Nanobody design against a Brix domain protein

The target was the Brix domain-containing ribosomal biogenesis protein from Methanomicrobiales.

Target sequence, possibly a single domain: MTILTTSRRPTPELRTFARDLAFALGCDHINRGKAGLRDLEVRDPVFIFLEKQQEKTMLRLEVEGEVKGEVIISTWSIESREGAMQRGIFVSDQSVYDLLARYVPVTLKDDAEGTITFDGRQRRLYRCQIAR

Starting nanobody, numbered sequentially rather than by an antibody scheme: DVQLVESGGGLVQPGGSLRLSCAASGDSFNLDYMGWYRQAPGKQRELVATITSGGSIDYADSVKGRFTISRDNAKNTVYLQMNSLRPEDTAVYYCNARDRISRAVYWHYWGQGTLVTVSS

A model of the two together, with the target as the first chain:
């Protein structure tokens, strides 16, 4: 079972990003509030953590208590989607695919280096750039 | 891929000492830090100590003054010298390393764990 969450007290922008990413991945988004994650009764959990670090956003993958890796996102833009919604995230980089693909729906897509895209709610289309 | 192999765990009396070792091997890697975590029965895995390739060290408060982490960059090996051991130090100790795969994409590797039991 995959759970997506943020650090405590996320900015509104990060919260919206997190909700739309969870929507794209077909997983649950959990608001942290003041509760700790160990209070959840989930077997074999996969966690995706989103945290703002300075001017960037860290995405961290944790599986059964083990951090598997991080991707640092420098920025994203939101466009209006004209076509049908596609589930999952689309990544240009093999290293990102190899990190995530066993745990969430990820597709390699021929695109500019460091690109991650996904479809959110209300026809939002996210295009993210991995930090340099 | 990077493989981590731990050694040095065992049974020891309270007040005793143990030295853990963890060697990293594999194809081309750039480990920006290595460290030790531990997991006691029924508890979550917790950080014990980390050391960066540049030598910066961080310890959990519970082990400061008793444990010493060190690193041999040439051998890609990290050590944990554990002195003045207490029963609450009983846990499986896991080696962790972070490899920088590309500019802002990082992978973590974990060892199989080595058991440390502190009991009279």
């Amino acid at each position: 079972m995959t759970i997506l969450t943020t650090s405590r007290r996320p900015t509104p922008e990060l919260r919206t990003f997190a909700r739309d990413l969870a929507f794209a991945l077909g997983c649950d988004h959990i608001n942290r509030g003041k509760a700790g994650l160990r209070d959840l009764e989930v077997r074999d959990p996969v966690f995706i953590f989103l945290e703002k670090q300075q001017e960037k956003t860290m995405l961290r993958l944790e599986v059964e208590g083990e951090v598997k890796g991080e991707v640092i996102i420098s920025t994203w833009s939101i466009e209006s989607r004209e076509g049908a919604m596609q589930r999952g995230i689309f990544v240009s980089d093999q290293s990102v695919y190899d990190l995530l693909a066993r745990y969430v729906p990820v597709t390699l897509k021929d695109d500019a280096e460091g690109t991650i895209t996904f479809d959110g709610r209300q026809r939002r289309l996210y295009r993210c750039q991995i930090a340099r | 891929d990077v493989q981590l192999v731990e050694s040095g765990g065992g049974l020891v009396q309270p007040g005793g000492s143990l030295r853990l070792s963890c060697a990293a091997s594999g194809d081309s890697f750039n480990l920006d830090y290595m460290g030790w975590y531990r997991q006691a029965p029924g508890k979550q895995r917790e950080l014990v100590a980390t050391i960066t390739s540049g030598g910066s060290i961080d310890y959990a408060d519970s082990v400061k003054g008793r444990f010493t982490i060190s690193r041999d960059n040439a051998k890609n090996t990290v050590y944990l010298q554990m002195n003045s051991l207490r029963p609450e130090d009983t846990a499986v100790y896991y080696c962790n390393a972070r490899d920088r795969i590309s500019r802002a994409v990082y992978w973590h590797y974990w060892g199989q764990g080595t058991l440390v039991t502190v009991s009279s």

All structures and changes in binding described here came from computation, not experiment.

Step 1. The first swap put leucine in place of Ala104, in the binder's CDR3 loop. The alanine made a backbone-to-backbone hydrogen bond with target Ile72 and packed against target Ile72 and Ala131. The variant was predicted to bind far worse than the parent (the best design so far, here the starting one) and was dropped. It could not be placed reliably on the target, perhaps because leucine needed more room than the closely paired backbones allowed.

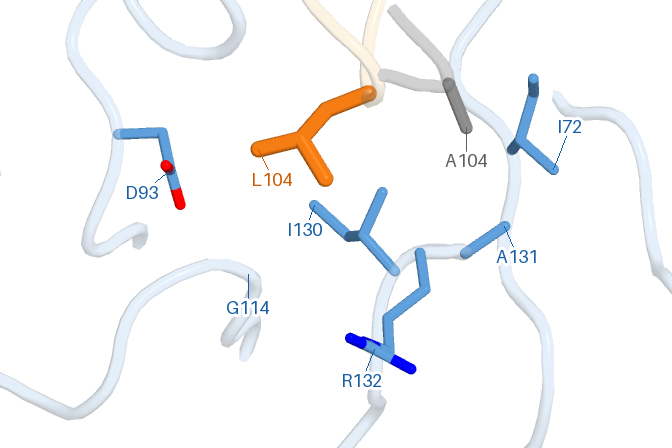
Leucine in place of binder Ala104, with the old side chain in gray, the new one in orange and target residues, including Ile72, Ile130 and Ala131, in blue. Each close-up shows one of several predicted models, with close polar atoms joined by dashes; the text counts only contacts that most of the models share.

Step 2. Alanine was tried in place of Ser102, a CDR3 residue that only grazed target Ser95. Predicted binding was far worse, so the serine stayed. The model gave no dependable binding position, and so slight a contact did not explain why removing a hydroxyl cost so much.

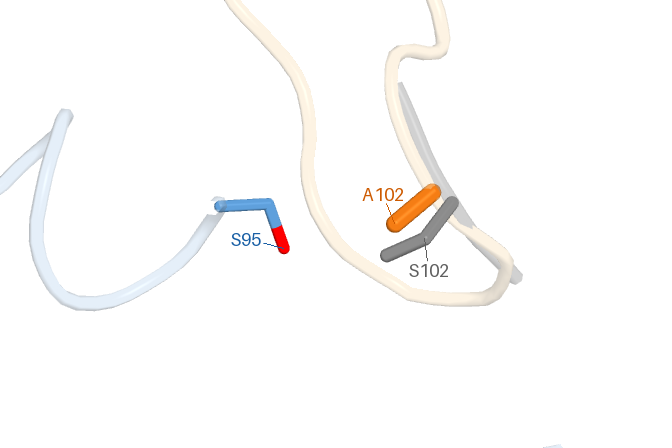
Alanine in place of binder Ser102, beside target Ser95.

Step 3. The same binder position took valine in place of Ser102, again replacing the light touch on target Ser95. This variant too was predicted to bind far worse and was discarded, with its placement uncertain. Since both nonpolar replacements fared badly, serine may have mattered for the loop's shape or its exposure to water.

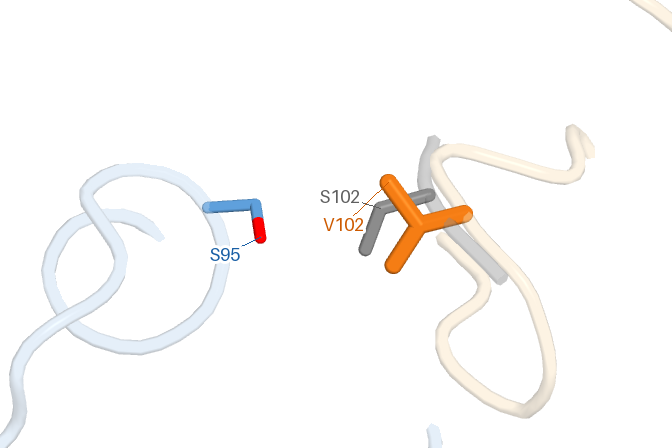
Valine in place of binder Ser102, overlaid on the parent's pose near target Ser95.

Step 4. Glutamate went in place of Val105, a CDR3 residue that nestled among target Val71, Ser95, Val96 and Ile130. The parent was kept, as the variant was predicted to bind far worse. No trustworthy complex emerged. A likely reason was the cost of stripping water from a carboxylate to fit it into a mostly hydrophobic patch.

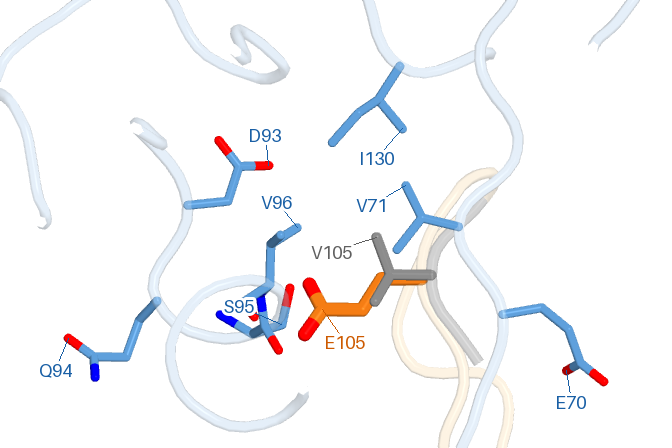
Glutamate in place of binder Val105, overlaid on the parent's pose among target Val71, Ser95, Val96 and Ile130.

Step 5. Lysine in place of binder Val105 brought a positive charge to the position that had rested on target Val71, Ser95, Val96 and Ile130. It was also predicted to bind far worse and was set aside. Its contacts could not be defined. With both charges disfavored, the patch probably preferred a compact, uncharged side chain.

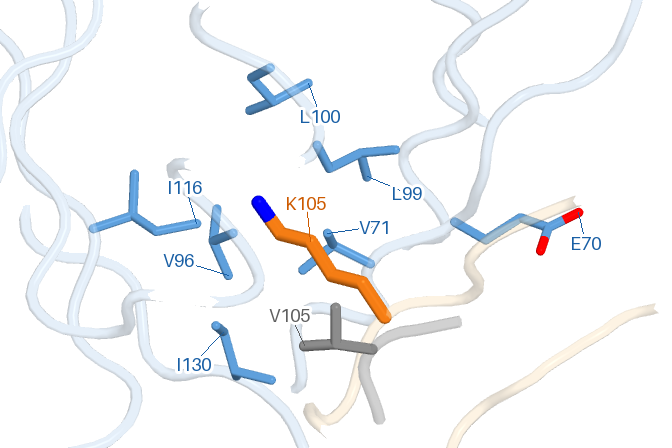
Lysine in place of binder Val105, overlaid on the parent's pose near target Val71, Val96, Leu99 and Ile130.

Step 6. This step put arginine in place of Tyr106 in CDR3, whose backbone was hydrogen-bonded to that of target Glu70. Binding was predicted to be far worse, and tyrosine remained. The variant had no clear bound arrangement, although arginine could in principle pair with a glutamate. A backbone bond alone did not account for the loss; the aromatic ring may have helped hold the loop in shape.

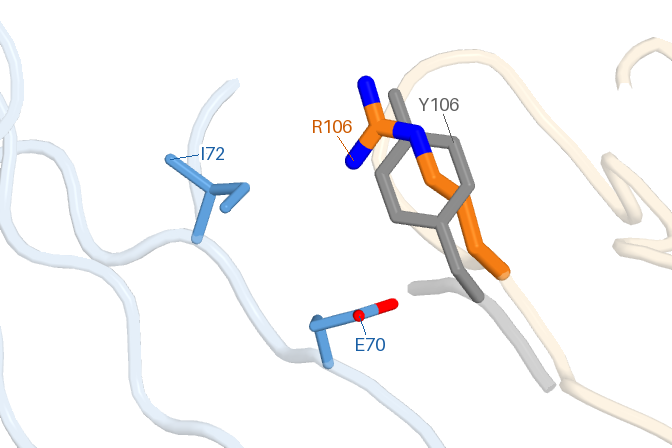
Arginine in place of binder Tyr106, overlaid on the parent's pose beside target Glu70 and Ile72.

Step 7. Two CDR3 swaps came together: asparagine in place of Tyr106 and arginine in place of His108. The tyrosine paired with the backbone of target Glu70. The histidine lay against target Val67, Lys68 and Glu70, paired with the backbone of Lys68 and hydrogen-bonded to Glu70. The combination was predicted to bind far worse, and neither swap was kept. No reliable interface was modelled. Losing either ring could have disturbed the pairing along this target strand, but the effects could not be separated.

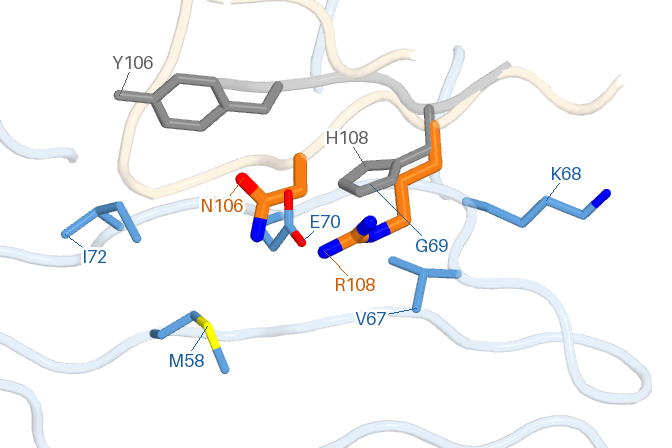
Asparagine in place of binder Tyr106 and arginine in place of His108, overlaid on the parent's pose along target Val67, Lys68, Glu70 and Ile72.

Step 8. Proline was put in place of binder Ala104, which touched target Ala131 and shared a backbone hydrogen bond with target Ile72. The result was predicted to bind far worse, leaving the parent unchanged. The binder found no convincing position. Proline lacks an amide hydrogen and restricts the backbone, so it was probably ill suited to pairing with a strand.

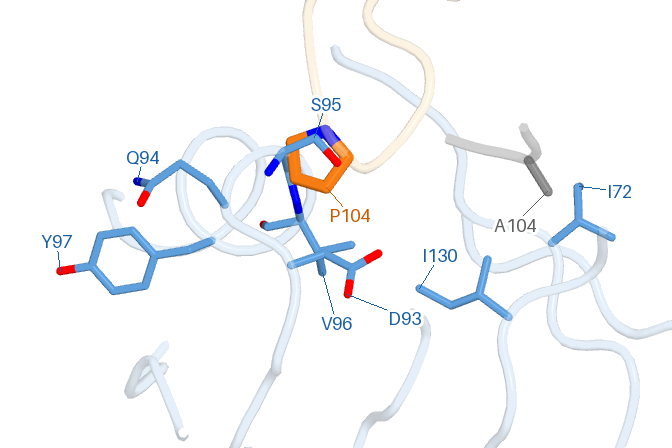
Proline in place of binder Ala104, overlaid on the parent's pose near target Ile72, Val96 and Ile130.

Step 9. The binder received phenylalanine in place of Ile101 and glutamate in place of Val105. Both CDR3 residues had leaned on target Ser95, and the valine also met target Val71, Val96 and Ile130. Predicted to bind far worse, the pair was dropped. Its placement was unresolved, and because the glutamate had done comparable harm alone in step 4, little could be learned about the phenylalanine.

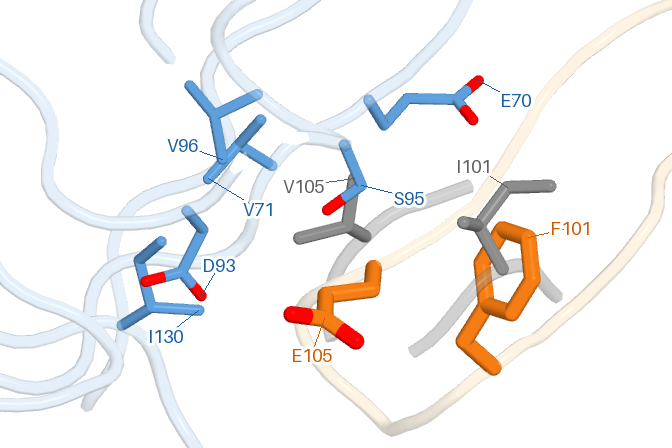
Phenylalanine in place of binder Ile101 and glutamate in place of Val105, overlaid on the parent's pose near target Val71, Ser95, Val96 and Ile130.

Step 10. Threonine stood in place of binder Tyr106, the backbone partner of target Glu70. This swap was predicted to bind far worse and was not retained. It yielded no well-defined complex. Threonine generally suits strands and has a hydroxyl, so the result, like step 6, pointed to the ring as tyrosine's useful feature.

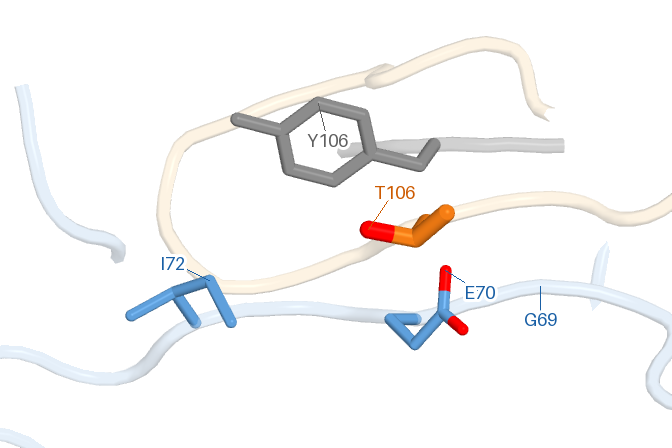
Threonine in place of binder Tyr106, overlaid on the parent's pose beside target Gly69, Glu70 and Ile72.

Step 11. Next came isoleucine in place of binder Ala104, which sat against target Ile72 and Ala131. The variant was predicted to bind worse, so alanine stayed. Isoleucine preserved the backbone bond to target Ile72 but packed instead against target Asp93, Val96 and Ile130. Binder Val105 lost contact with target Val71, and binder Trp107 lost both its packing and its hydrogen bond with target Ser95. The extra bulk seemed to have shifted neighboring parts of the loop.

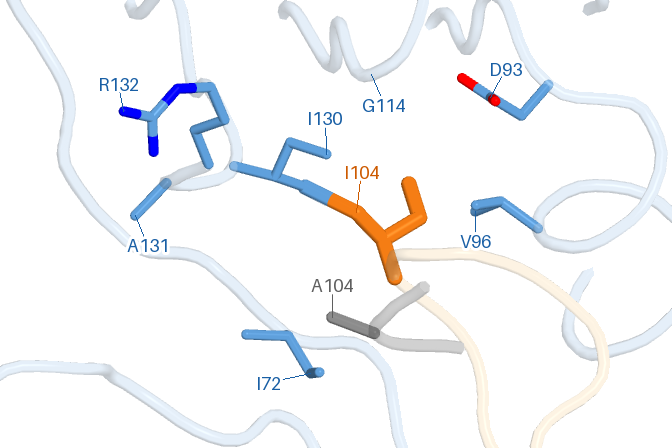
Isoleucine in place of binder Ala104, with target Ile72, Asp93, Val96, Ile130 and Ala131.

Step 12. Valine in place of binder Ala104 was combined with asparagine in place of Val105. The alanine had contacted target Ile72 and Ala131, and the original valine target Val71, Ser95, Val96 and Ile130. Predicted binding was far worse, and both swaps were abandoned. No contacts could be assigned with confidence. Crowding at the first position or a polar amide at the second could each have been responsible.

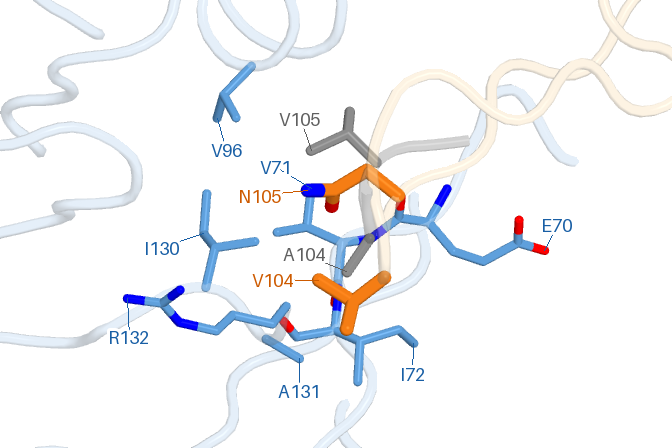
Valine in place of binder Ala104 and asparagine in place of Val105, overlaid on the parent's pose near target Val71, Ile72, Val96 and Ile130.

Step 13. Valine was tried in place of binder Ile101, which rested against target Ser95. This design was predicted to bind better and became the parent. Shorter by one carbon, the valine only brushed Ser95 and gained no new partner, so the contacts did not explain the improvement. A smaller side chain may have let the loop settle more easily.

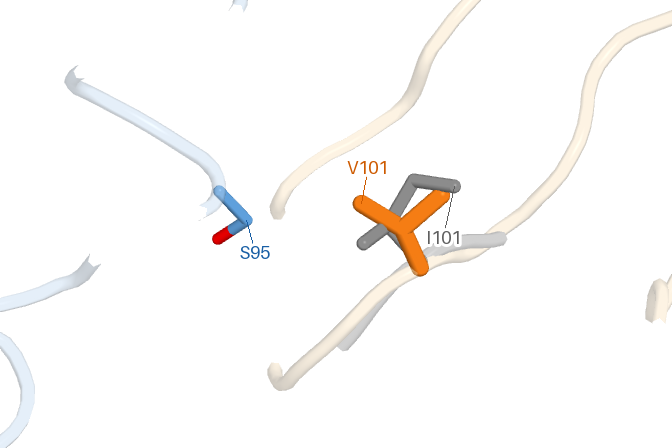
Valine in place of binder Ile101, beside target Ser95.

Step 14. Phenylalanine went in place of Trp107 in CDR3. The tryptophan lay across target Ser95, Asp98 and Leu99, on a helix, and hydrogen-bonded to the backbone of Ser95. The variant was predicted to bind worse than the new parent and was dropped. Phenylalanine still reached Asp98 and Leu99 but lost Ser95, as might be expected of a smaller ring with no NH donor. Binder Val105 also came away from target Val96, and either loss could have contributed.

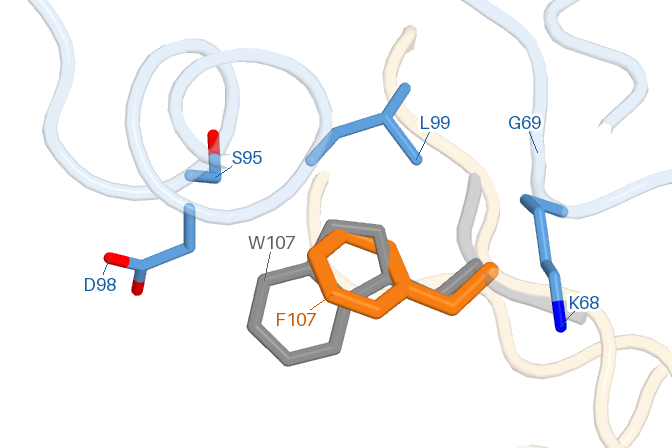
Phenylalanine in place of binder Trp107, with target Ser95, Asp98 and Leu99.

Step 15. This step paired proline in place of Arg103 with phenylalanine in place of Tyr106, both in CDR3. The arginine had pressed against target Arg132, bringing like charges close, while the tyrosine paired with the backbone of target Glu70. The design was predicted to bind better, and both swaps were carried forward. Proline kept the contact with Arg132, phenylalanine kept the backbone bond, and binder Ala104 gained packing against target Ile130. Meanwhile, binder Ser102 lost a hydrogen bond it had made to target Ser95 in the parent, and binder Val105 lost contact with target Val71 and Val96. Relief of charge repulsion, with the aromatic ring preserved, was a plausible explanation, but neither swap was tested alone.

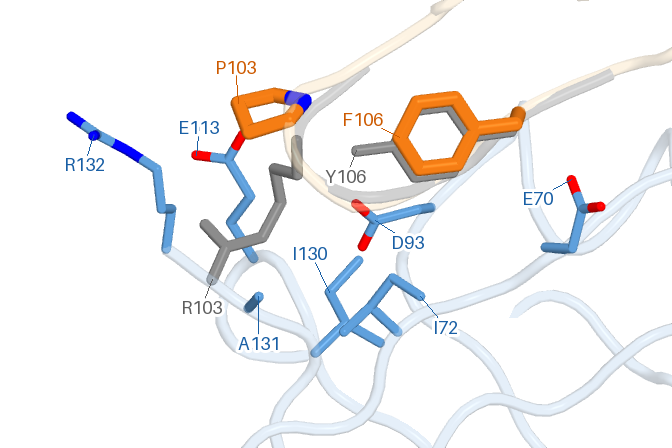
Proline in place of binder Arg103 and phenylalanine in place of Tyr106, with target Glu70, Ile72, Ile130 and Arg132.

Step 16. The binder took asparagine in place of Val101, which lightly touched target Ser95, and tryptophan in place of Phe106, which paired with the backbone of target Glu70. It was predicted to bind far worse, so the parent stood. The complex could not be modelled reliably. Added polarity at the first position or an oversized ring at the second might have unsettled the loop, though the step could not distinguish them.

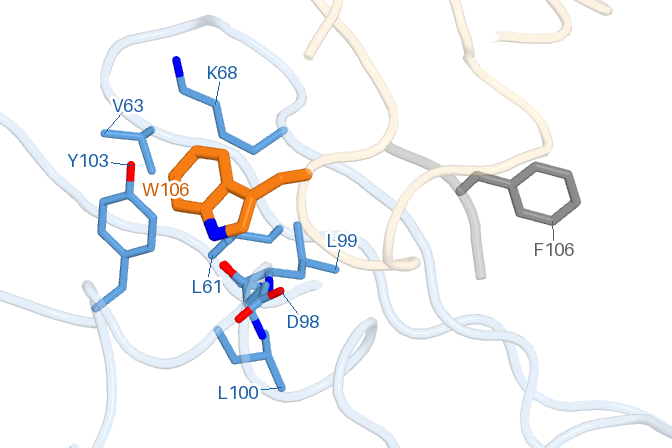
Tryptophan in place of binder Phe106, overlaid on the parent's pose with target Leu61, Val63, Lys68 and Leu99.

Step 17. Threonine in place of Ser28, in CDR1, accompanied phenylalanine in place of Trp107. The serine had no consistent contact with the target; the tryptophan still covered target Ser95, Asp98 and Leu99 and bonded to the Ser95 backbone. Predicted binding was about the same as the parent's, and neither swap was adopted. Threonine made no steady contact either, while phenylalanine held only Asp98 and Leu99. Ring packing on the helix may have been sufficient here.

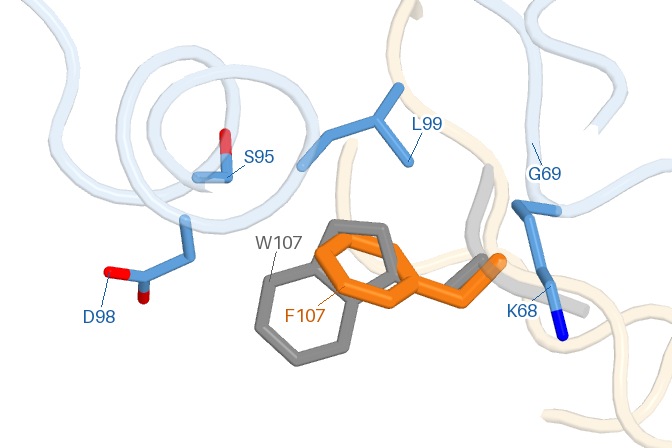
Phenylalanine in place of binder Trp107, with target Lys68, Ser95, Asp98 and Leu99.

Step 18. Phenylalanine in place of binder Trp107 was then tried alone, replacing the same contacts with target Ser95, Asp98 and Leu99. The variant was predicted to bind about as well as the parent, which was retained. The new ring met Asp98 and Leu99, and binder Phe106 gained contact with target Ile72. The threonine in step 17 had therefore apparently not masked a penalty. The swap may have cost less than in step 14 because this parent already lacked the contact between binder Val105 and target Val96.

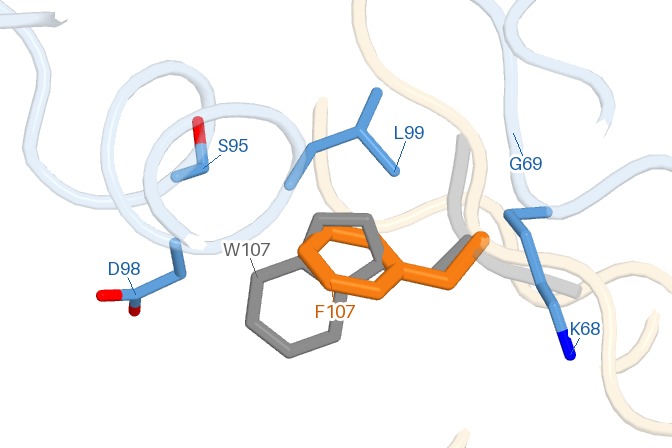
Phenylalanine in place of binder Trp107, near target Gly69, Ser95, Asp98 and Leu99.

The best design came from step 15 and was predicted to bind far better than the starting nanobody, with a confidently modelled interface. It carried valine in place of Ile101, proline in place of Arg103 and phenylalanine in place of Tyr106.

Final sequence: DVQLVESGGGLVQPGGSLRLSCAASGDSFNLDYMGWYRQAPGKQRELVATITSGGSIDYADSVKGRFTISRDNAKNTVYLQMNSLRPEDTAVYYCNARDRVSPAVFWHYWGQGTLVTVSS

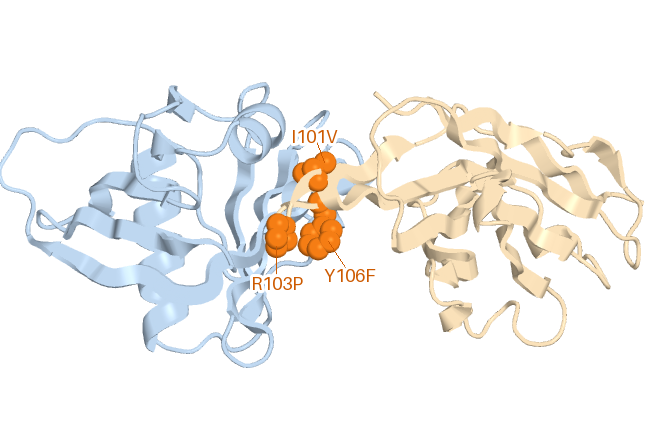
The whole final complex, with the target in pale blue, the binder in pale orange and the side chains that differ from the start as orange spheres.

The predictions favored a CDR3 that ran alongside a target strand, with binder Ala104, Phe106 and His108 bonded backbone to backbone with target Ile72, Glu70 and Lys68, respectively. They preferred a small alanine at binder position 104, a compact nonpolar valine at 105 and a phenylalanine or tyrosine ring at 106. Position 107 laid an aromatic ring on target Asp98 and Leu99, with tryptophan serving in both parents and phenylalanine matching it only in the later one. Earlier in the loop, they favored valine at 101, serine at 102 and, at least alongside Phe106, an uncharged proline at 103 facing target Arg132. In the binder's framework, which was never varied, Arg45 formed a salt bridge with target Glu66, while Trp110 packed against that glutamate and hydrogen-bonded to the backbone of target Val67.

The swaps that the predictions most clearly disfavored were bulk or proline at binder position 104, either charge at 105, loss of the ring at 106, and alanine or valine in place of Ser102.